Minibinder mutations against UPF0215 protein DRN18_00750

The target is UPF0215 protein DRN18_00750 from Candidatus Thermoplasmatota: MKKQIRILGVDDGPFHFGQKKTIVIGVVMRGNGYLEGVMKREIEIDGRNSTDVLLDMIRKTRHRDQIRVVMLDGIALGGFNVVDIERLYSEGKIPVITITREKPDFELILKTLKIKFPDWEERWSMIKNNKIFEVETSHKPIYVSCKGISLEEAKEIIRVSTIRGVIPEPIRVAHIIASGIVRGESHGKA

The starting design is a minibinder of 63 residues: RRRYRRRLIRYRSFKSSRGLIIHLLLYLIFKLEEALENGVENPEEVQKALDTVEEALEEVLDQ

The predicted pose of the binder on its target:
Amino acid sequence: MKKQIRILGVDDGPFHFGQKKTIVIGVVMRGNGYLEGVMKREIEIDGRNSTDVLLDMIRKTRHRDQIRVVMLDGIALGGFNVVDIERLYSEGKIPVITITREKPDFELILKTLKIKFPDWEERWSMIKNNKIFEVETSHKPIYVSCKGISLEEAKEIIRVSTIRGVIPEPIRVAHIIASGIVRGESHGKA
Amino acid sequence: RRRYRRRLIRYRSFKSSRGLIIHLLLYLIFKLEEALENGVENPEEVQKALDTVEEALEEVLDQ
Repeated sequence: MKKQIRILGVDDGPFHFGQKKTIVIGVVMRGNGYLEGVMKREIEIDGRNSTDVLLDMIRKTRHRDQIRVVMLDGIALGGFNVVDIERLYSEGKIPVITITREKPDFELILKTLKIKFPDWEERWSMIKNNKIFEVETSHKPIYVSCKGISLEEAKEIIRVSTIRGVIPEPIRVAHIIASGIVRGESHGKA
Repeated sequence: RRRYRRRLIRYRSFKSSRGLIIHLLLYLIFKLEEALENGVENPEEVQKALDTVEEALEEVLDQ
């Protein structure tokens, strides 16, 4: 795997309870080091537009022909504005990797969706078939899903793009920028 | 006692169970408060539920 592949890393910003919109930050990086660009969009908190917003970001960026993979910090932005990663891959034409520090609790997620959202079935349909793989690191394991790319290749991309801890730099940098914009100074872990 | 009202949050619903639980508890508090303001048949029962959810949230936040 070439260390210079370009990765689009995505994360959302923090928000107050009851807030209607938050930001989404996308960063384009070469592997583990060189930040080439930063993009900002807005999404509706608990809305349904995250997939379309990410597709628009991918299609309009000057880097669109160079990005080899999209990395997400889980499959939801802005609370329960679920990203349909199958659609993101098929329409965006770029493989998708999702990464979390904890194993998603699908049972609790489903219960929460049913309690909060009349449209819970549509949101759940974007989640229920995602295969989550536990991936070993030098620290705690991480939890990975993939579309359009093998787990073996995804592991290599994660390895070459991770400097410290368990989270790849494109996700970590997107998180830092989003937090910094909203809070004035970033803190907390991705 | 109501520190959660000042808190910026990120729903870490697919990232951590704690974040998901915090969000759900905040949502329930909001709905129960809304019900009391709009008038319900059993306001004492709703208030007891609200107190319970608020206690649960404070316990989670203290972890």

The site on the target combines an acidic cluster (Asp11, Asp12, Asp73), a loop running from Pro14 to Phe17, and a largely nonpolar surface where loop residues Ile75, Ala76 and Phe80 meet helical Leu108, Ile109, Thr112 and Ile115. The binder lays the loop between its first two helices across this site, while its second helix extends toward target Phe17 and Lys116.

None of these binders has been made or tested, so all structures and binding effects are predictions. Each mutant is built on the parent, meaning the best design so far, and compared with it.

It seems from the prediction that the R10E mutant binds the target more strongly than the starting design. In the binder's loop, Arg10 rests against target Pro14. Glu10 keeps that contact, reaches target His16 and forms a salt bridge with target Arg183. Reversing the charge plausibly helps by turning a nearby positive group into a partner. This mutant becomes the parent.

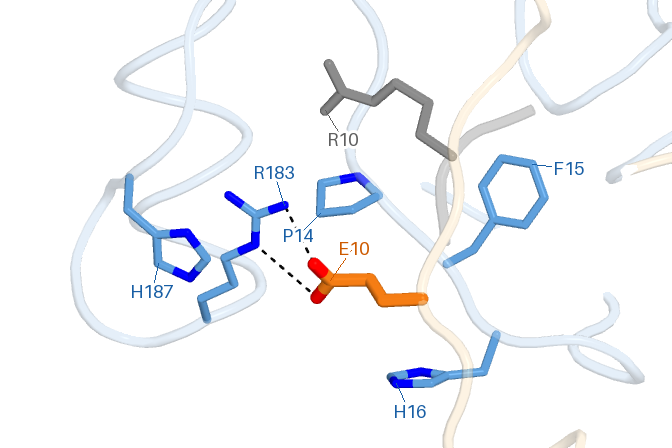
R10E near target Pro14, His16 and Arg183, with the old binder laid onto the new pose; in close-ups the old side chain is gray, the new one orange and target residues blue. Only one of the repeated predictions is pictured each time, with dashes for its possible hydrogen bonds; some don't hold up in repeat predictions, and the text doesn't count them.

The binder is changed by R12M, and the predicted result is weaker binding. In the parent, loop residue Arg12 forms salt bridges with target Asp11 and Asp12 and hydrogen bonds to His175 and the Asp12 backbone. Met12 merely lies against target Asp12 and Phe15. Pairing with the acidic cluster appears to be worth more than relief from the like charge of target Arg183.

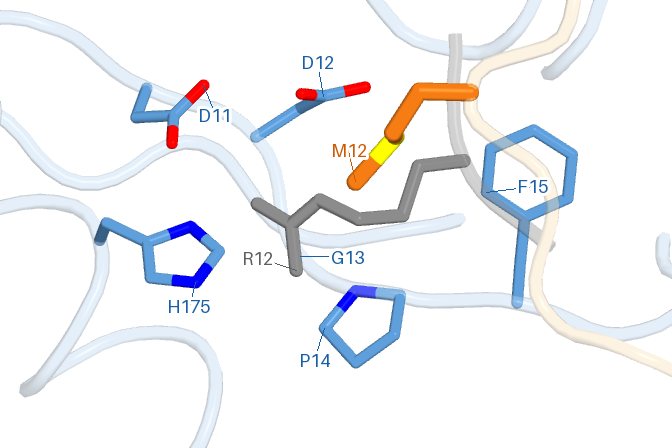
R12M beside target Asp11, Asp12, Phe15 and His175.

In the mutant with Y11W and F30Y, predicted recognition of the target is about equal to the parent's. Trp11 in the loop keeps the backbone hydrogen bond to target Phe15 but loses Tyr11's packing against His16 and Phe17. On the second helix, Tyr30 meets target Phe17 as Phe30 does. These aromatic exchanges seem tolerated together, and neither is carried forward.

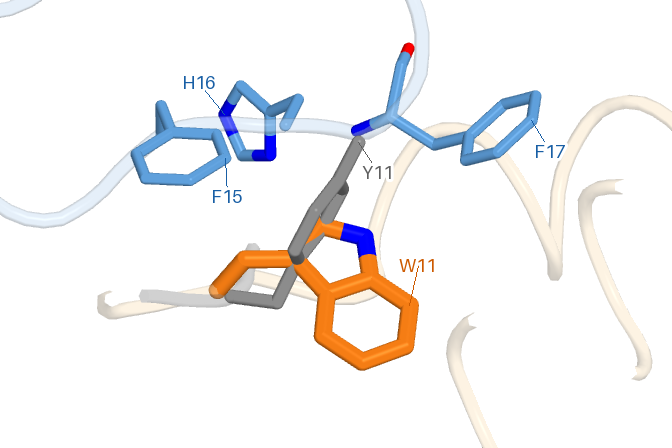
Y11W alongside target Phe15, His16 and Phe17.

Together, E10P and F14N reduce predicted affinity for the target. Pro10 still touches target His16 but gives up the salt bridge to Arg183. Asn14 brings a polar amide to the spot where Phe14 lies against target Ala76, Phe80 and Ile109, gaining a hydrogen bond to the Gly79 backbone and losing Ile109. Either the missing charge or the reduced nonpolar contact could be responsible.

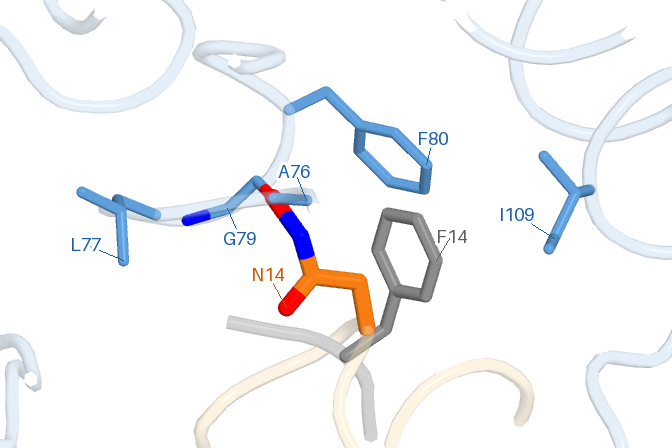
F14N among target Ala76, Gly79, Phe80 and Ile109.

The computed effect of L20F on binding is severely detrimental. Leu20, on the second helix, sits against target Phe80, Leu108 and Ile109. With Phe20 the binder cannot be placed reliably, so there are no new contacts to interpret. A reasonable inference is that this space suits an aliphatic side chain and cannot take a larger, rigid ring.

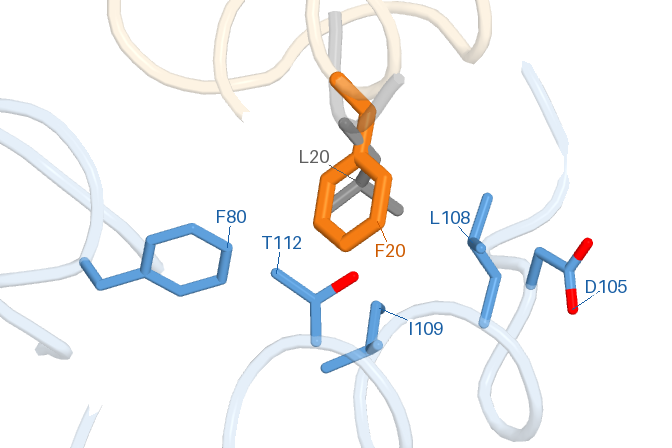
L20F with target Phe80, Leu108, Ile109 and Thr112.

Per the model, binding after L8K and K15V moves downward relative to the parent. Position 8, on the first helix, only grazes target His16 as either leucine or lysine. Loop residue Lys15, however, forms salt bridges with target Asp11, Asp12 and Asp73, whereas the short, uncharged Val15 finds no lasting contact. That loss is the likelier cause, although the pair does not isolate it.

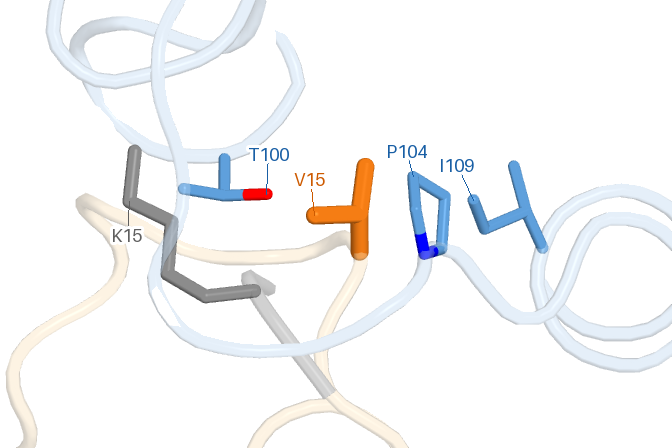
K15V with target Thr100, Pro104 and Ile109, the old binder laid onto the new pose.

The mutant carrying L24I and Y27I seems, as modelled, to bind less strongly than the parent. On the second helix, Leu24 and Tyr27 both lean on target Ile115. Ile24 shifts to target Leu108 and Thr112, and Ile27 meets Phe17, Phe80, Thr112 and Lys116. Meanwhile binder Arg12 loses its salt bridge to target Asp12, so the new helix packing may come at the loop's expense.

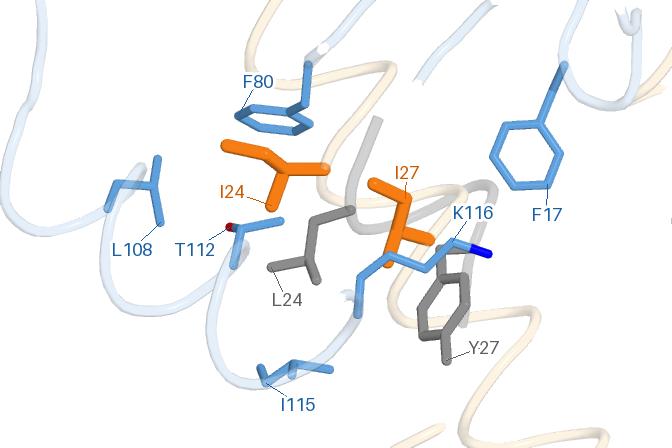
L24I and Y27I facing target Phe17, Phe80, Leu108, Thr112, Ile115 and Lys116.

The binder's loop is changed by S13D and K15R, and predicted binding is impaired. Ser13 hydrogen bonds to target Asp12 and the backbone of Gly78 and Gly79; Asp13 loses these bonds and sits near the like charge of target Asp46. Arg15 keeps salt bridges to target Asp11 and Asp73 but lacks the one Lys15 makes to Asp12. Charge repulsion and a poorer fit of the bulkier arginine are both plausible causes.

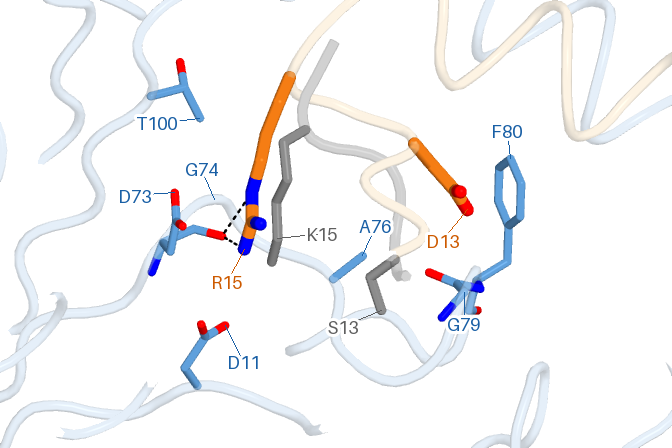
S13D and K15R near target Asp11, Asp73, Gly79, Phe80 and Thr100.

With R7V and S13R, modelled recognition of the target is poorer than in the parent. Arg7, on the first helix, only brushes target His16 and Phe17, and Val7 has no persistent partner. Arg13 abandons serine's hydrogen bonds and scarcely reaches target His175, while binder Tyr11 loses its backbone bond to target Phe15. This suggests that a long side chain at 13 unsettles the loop, though R7V may contribute.

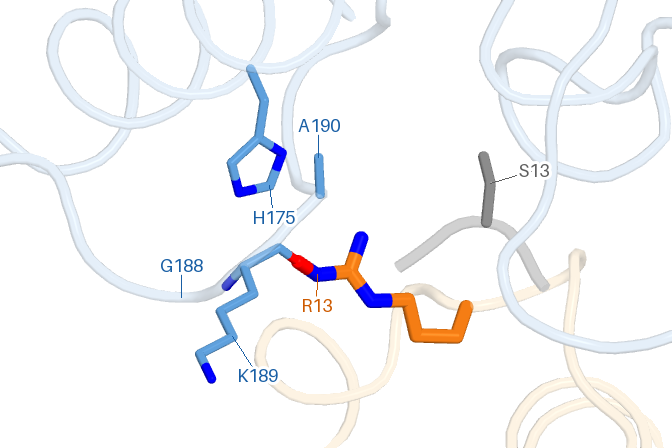
S13R near target His175, Lys189 and Ala190, the old binder laid onto the new pose.

The L8I and I9K mutations lower the expected affinity. Both lie where the first helix gives way to the loop, in only glancing contact around target His16. Ile8 loses that contact, and Lys9 makes a backbone hydrogen bond to His16. Farther along, binder Lys15 loses its salt bridge to target Asp12, which may matter, but the local contacts do not explain the decline.

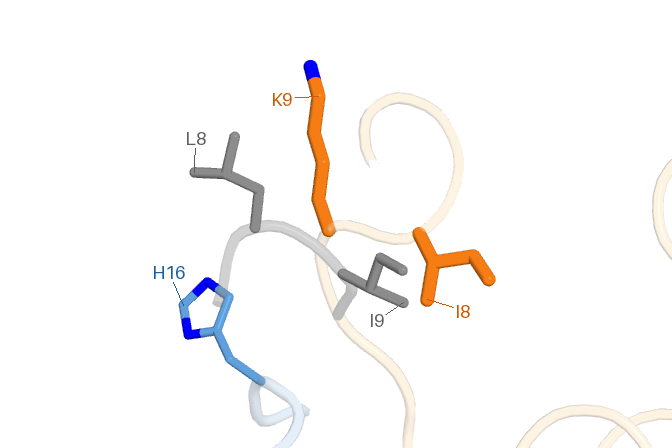
L8I and I9K beside target His16.

The predicted effect of F14R with L24M is a large loss of binding. In the parent, Phe14 covers target Ala76, Phe80 and Ile109, and Leu24 touches target Ile115. No dependable bound arrangement emerges for the mutant. Placing a charged arginine against that nonpolar surface is probably costly, but its effect cannot be separated from that of Met24.

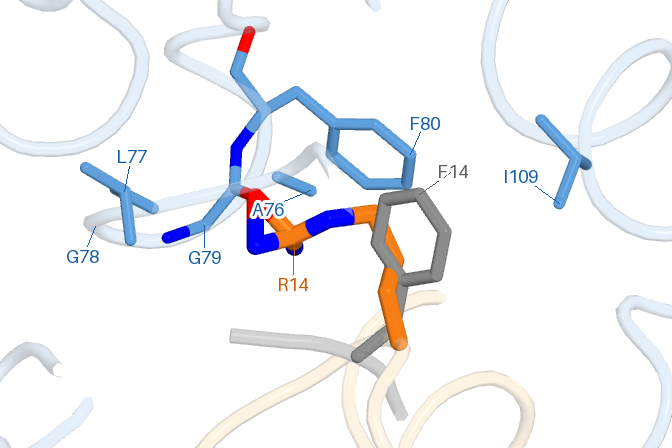
F14R with target Ala76, Gly79, Phe80 and Ile109.

Per the model, binding after L8V moves neither up nor down. Valine, like leucine, only skims target His16, so shortening this first-helix side chain apparently removes little of value. Contacts elsewhere shift without a net effect, and the parent keeps Leu8.

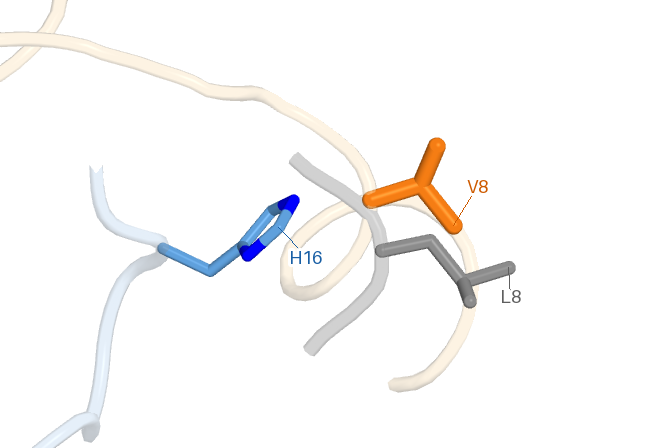
L8V next to target His16.

It seems from the model that the L24K mutant binds less strongly than the parent. Lys24 still lies against target Ile115, as Leu24 does, but gains no salt bridge. The contacts alone say little about the decline; one possibility is that an unpaired charge is a poor neighbor for this nonpolar part of the target's helix.

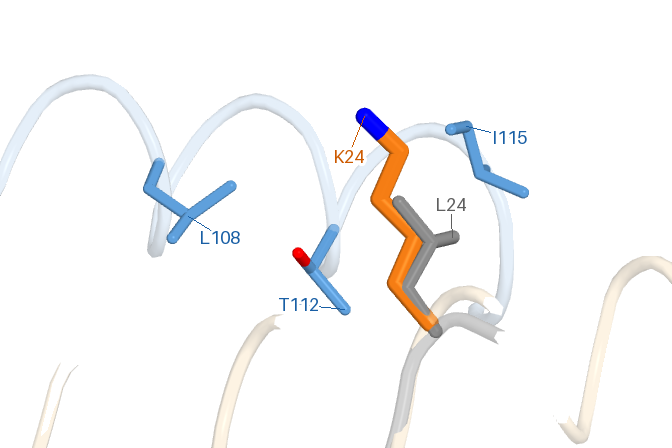
L24K opposite target Leu108, Thr112 and Ile115.

The binder is changed by Y11M and F14L, with no net effect on predicted binding. Met11 retains the backbone hydrogen bond to target Phe15 and packing with Phe15 and Phe17, though not His16. Leu14 stays on target Ala76 and Phe80 but falls short of Ile109. Neither loop position appears to require an aromatic ring. The parent is unchanged.

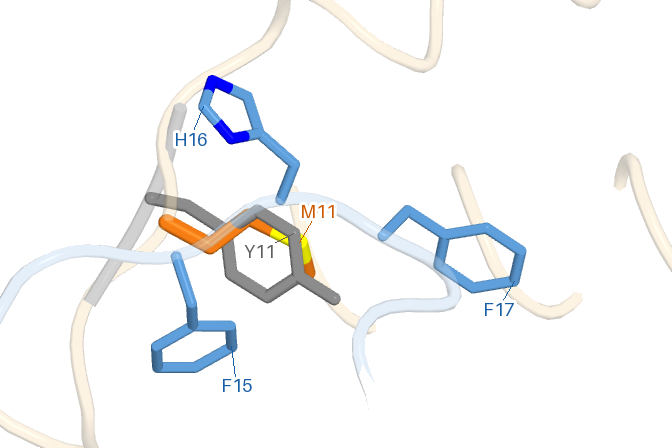
Y11M alongside target Phe15, His16 and Phe17.

In the mutant with L20I and H23S, predicted recognition of the target is greatly improved over the parent. Ile20 keeps leucine's contacts with target Phe80, Leu108 and Ile109 and adds Thr112. One helical turn away, His23 lies against target Phe15 and Phe80, whereas the smaller Ser23 hydrogen bonds to target Lys116. In the loop, binder Arg12 gains a salt bridge to target Asp73, and binder Phe14 reaches target Ile75. The reshaped helix face may let both helix and loop seat better, but neither mutation can be credited alone. Both join R10E in the new parent.

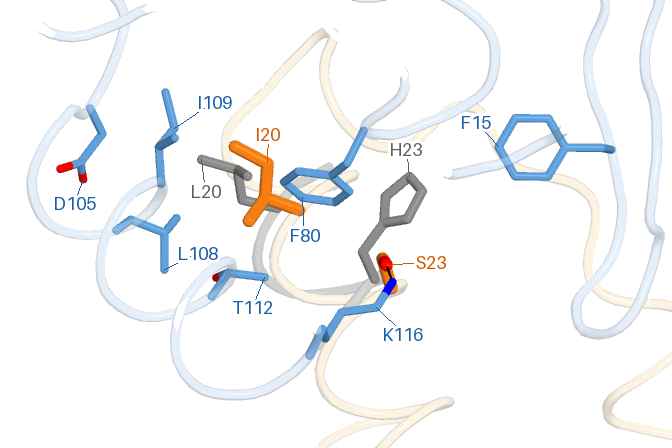
L20I and H23S among target Phe15, Phe80, Leu108, Ile109, Thr112 and Lys116.

The F14M and I21L mutations enhance computed affinity for the target. Met14 keeps the phenylalanine's contacts with target Ile75, Ala76, Phe80 and Ile109 while losing Ile127. On the second helix, Leu21 touches target Leu108 just as Ile21 does. Flexible methionine may conform better to the nonpolar surface, but such similar contacts do not establish the cause or which mutation matters. Both are carried into the parent.

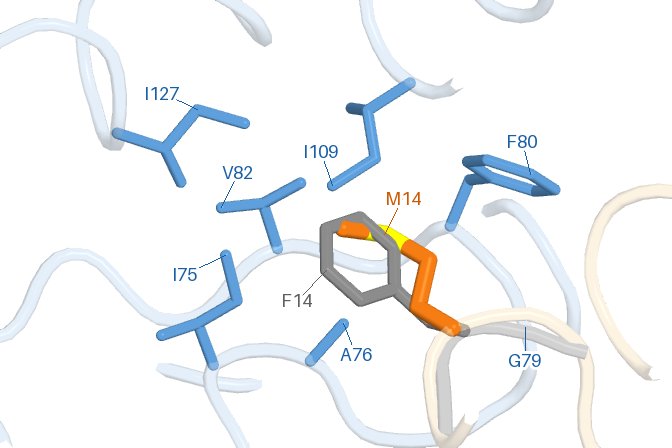
F14M among target Ile75, Ala76, Phe80, Ile109 and Ile127.

The modelled effect of R6L on binding is neutral. Arg6, on the first helix, has no stable contact with the target, and Leu6 only grazes target Phe17, while binder Arg7 loses its backbone hydrogen bond to target His16. The position seems too peripheral for a nonpolar side chain to add much, and the mutation is not kept.

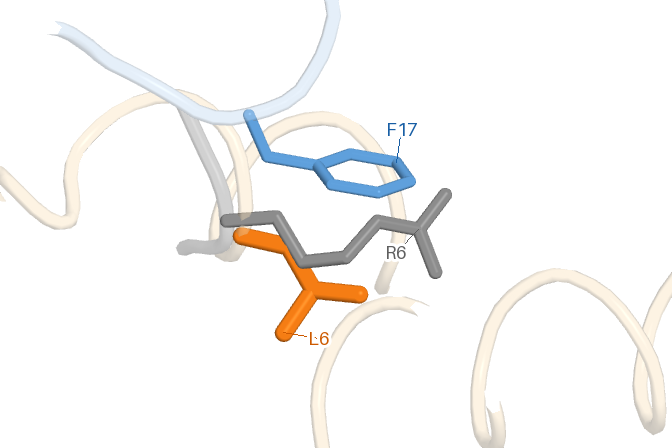
R6L near target Phe17.

The best design overall carries R10E, F14M, L20I, I21L and H23S. It is predicted to bind far better than the starting design, with a confidently modelled interface. Its sequence is: RRRYRRRLIEYRSMKSSRGILISLLLYLIFKLEEALENGVENPEEVQKALDTVEEALEEVLDQ

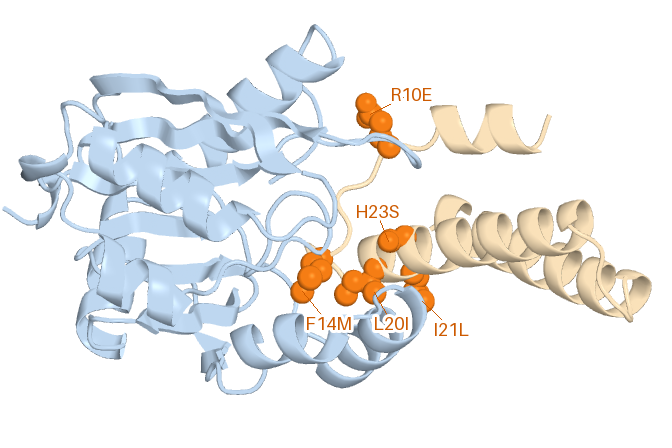
The whole final complex, with the target pale blue, the binder pale orange and the side chains that differ from the start as orange spheres.

The predictions favor a binder whose loop matches the target's charges: Arg12 and Lys15 at the acidic cluster of Asp11, Asp12 and Asp73, and Glu10 beside target Arg183. Small, polar serine suits position 13, where both charged replacements occur in double mutants with weaker predicted binding. Position 11 holds target Phe15 through its backbone and appears to accept tyrosine, tryptophan or methionine.

On the nonpolar surface around target Phe80, Leu108 and Ile109, the predictions favor a hydrophobic residue at binder position 14 and aliphatic ones at 20 and 21, best as Met14 paired with Leu21 and Ile20 paired with a small, polar Ser23 facing target Lys116. Binder Leu24 and Tyr27 cover target Ile115, and binder Leu26 and Phe30 cover target Phe17. The clearest things to avoid are phenylalanine at 20, lysine at 24 and loss of the positive charge at 12. Double mutants also argue against a polar or charged residue at 14 and against replacing Lys15, while the first-helix mutations tried offer no predicted gain.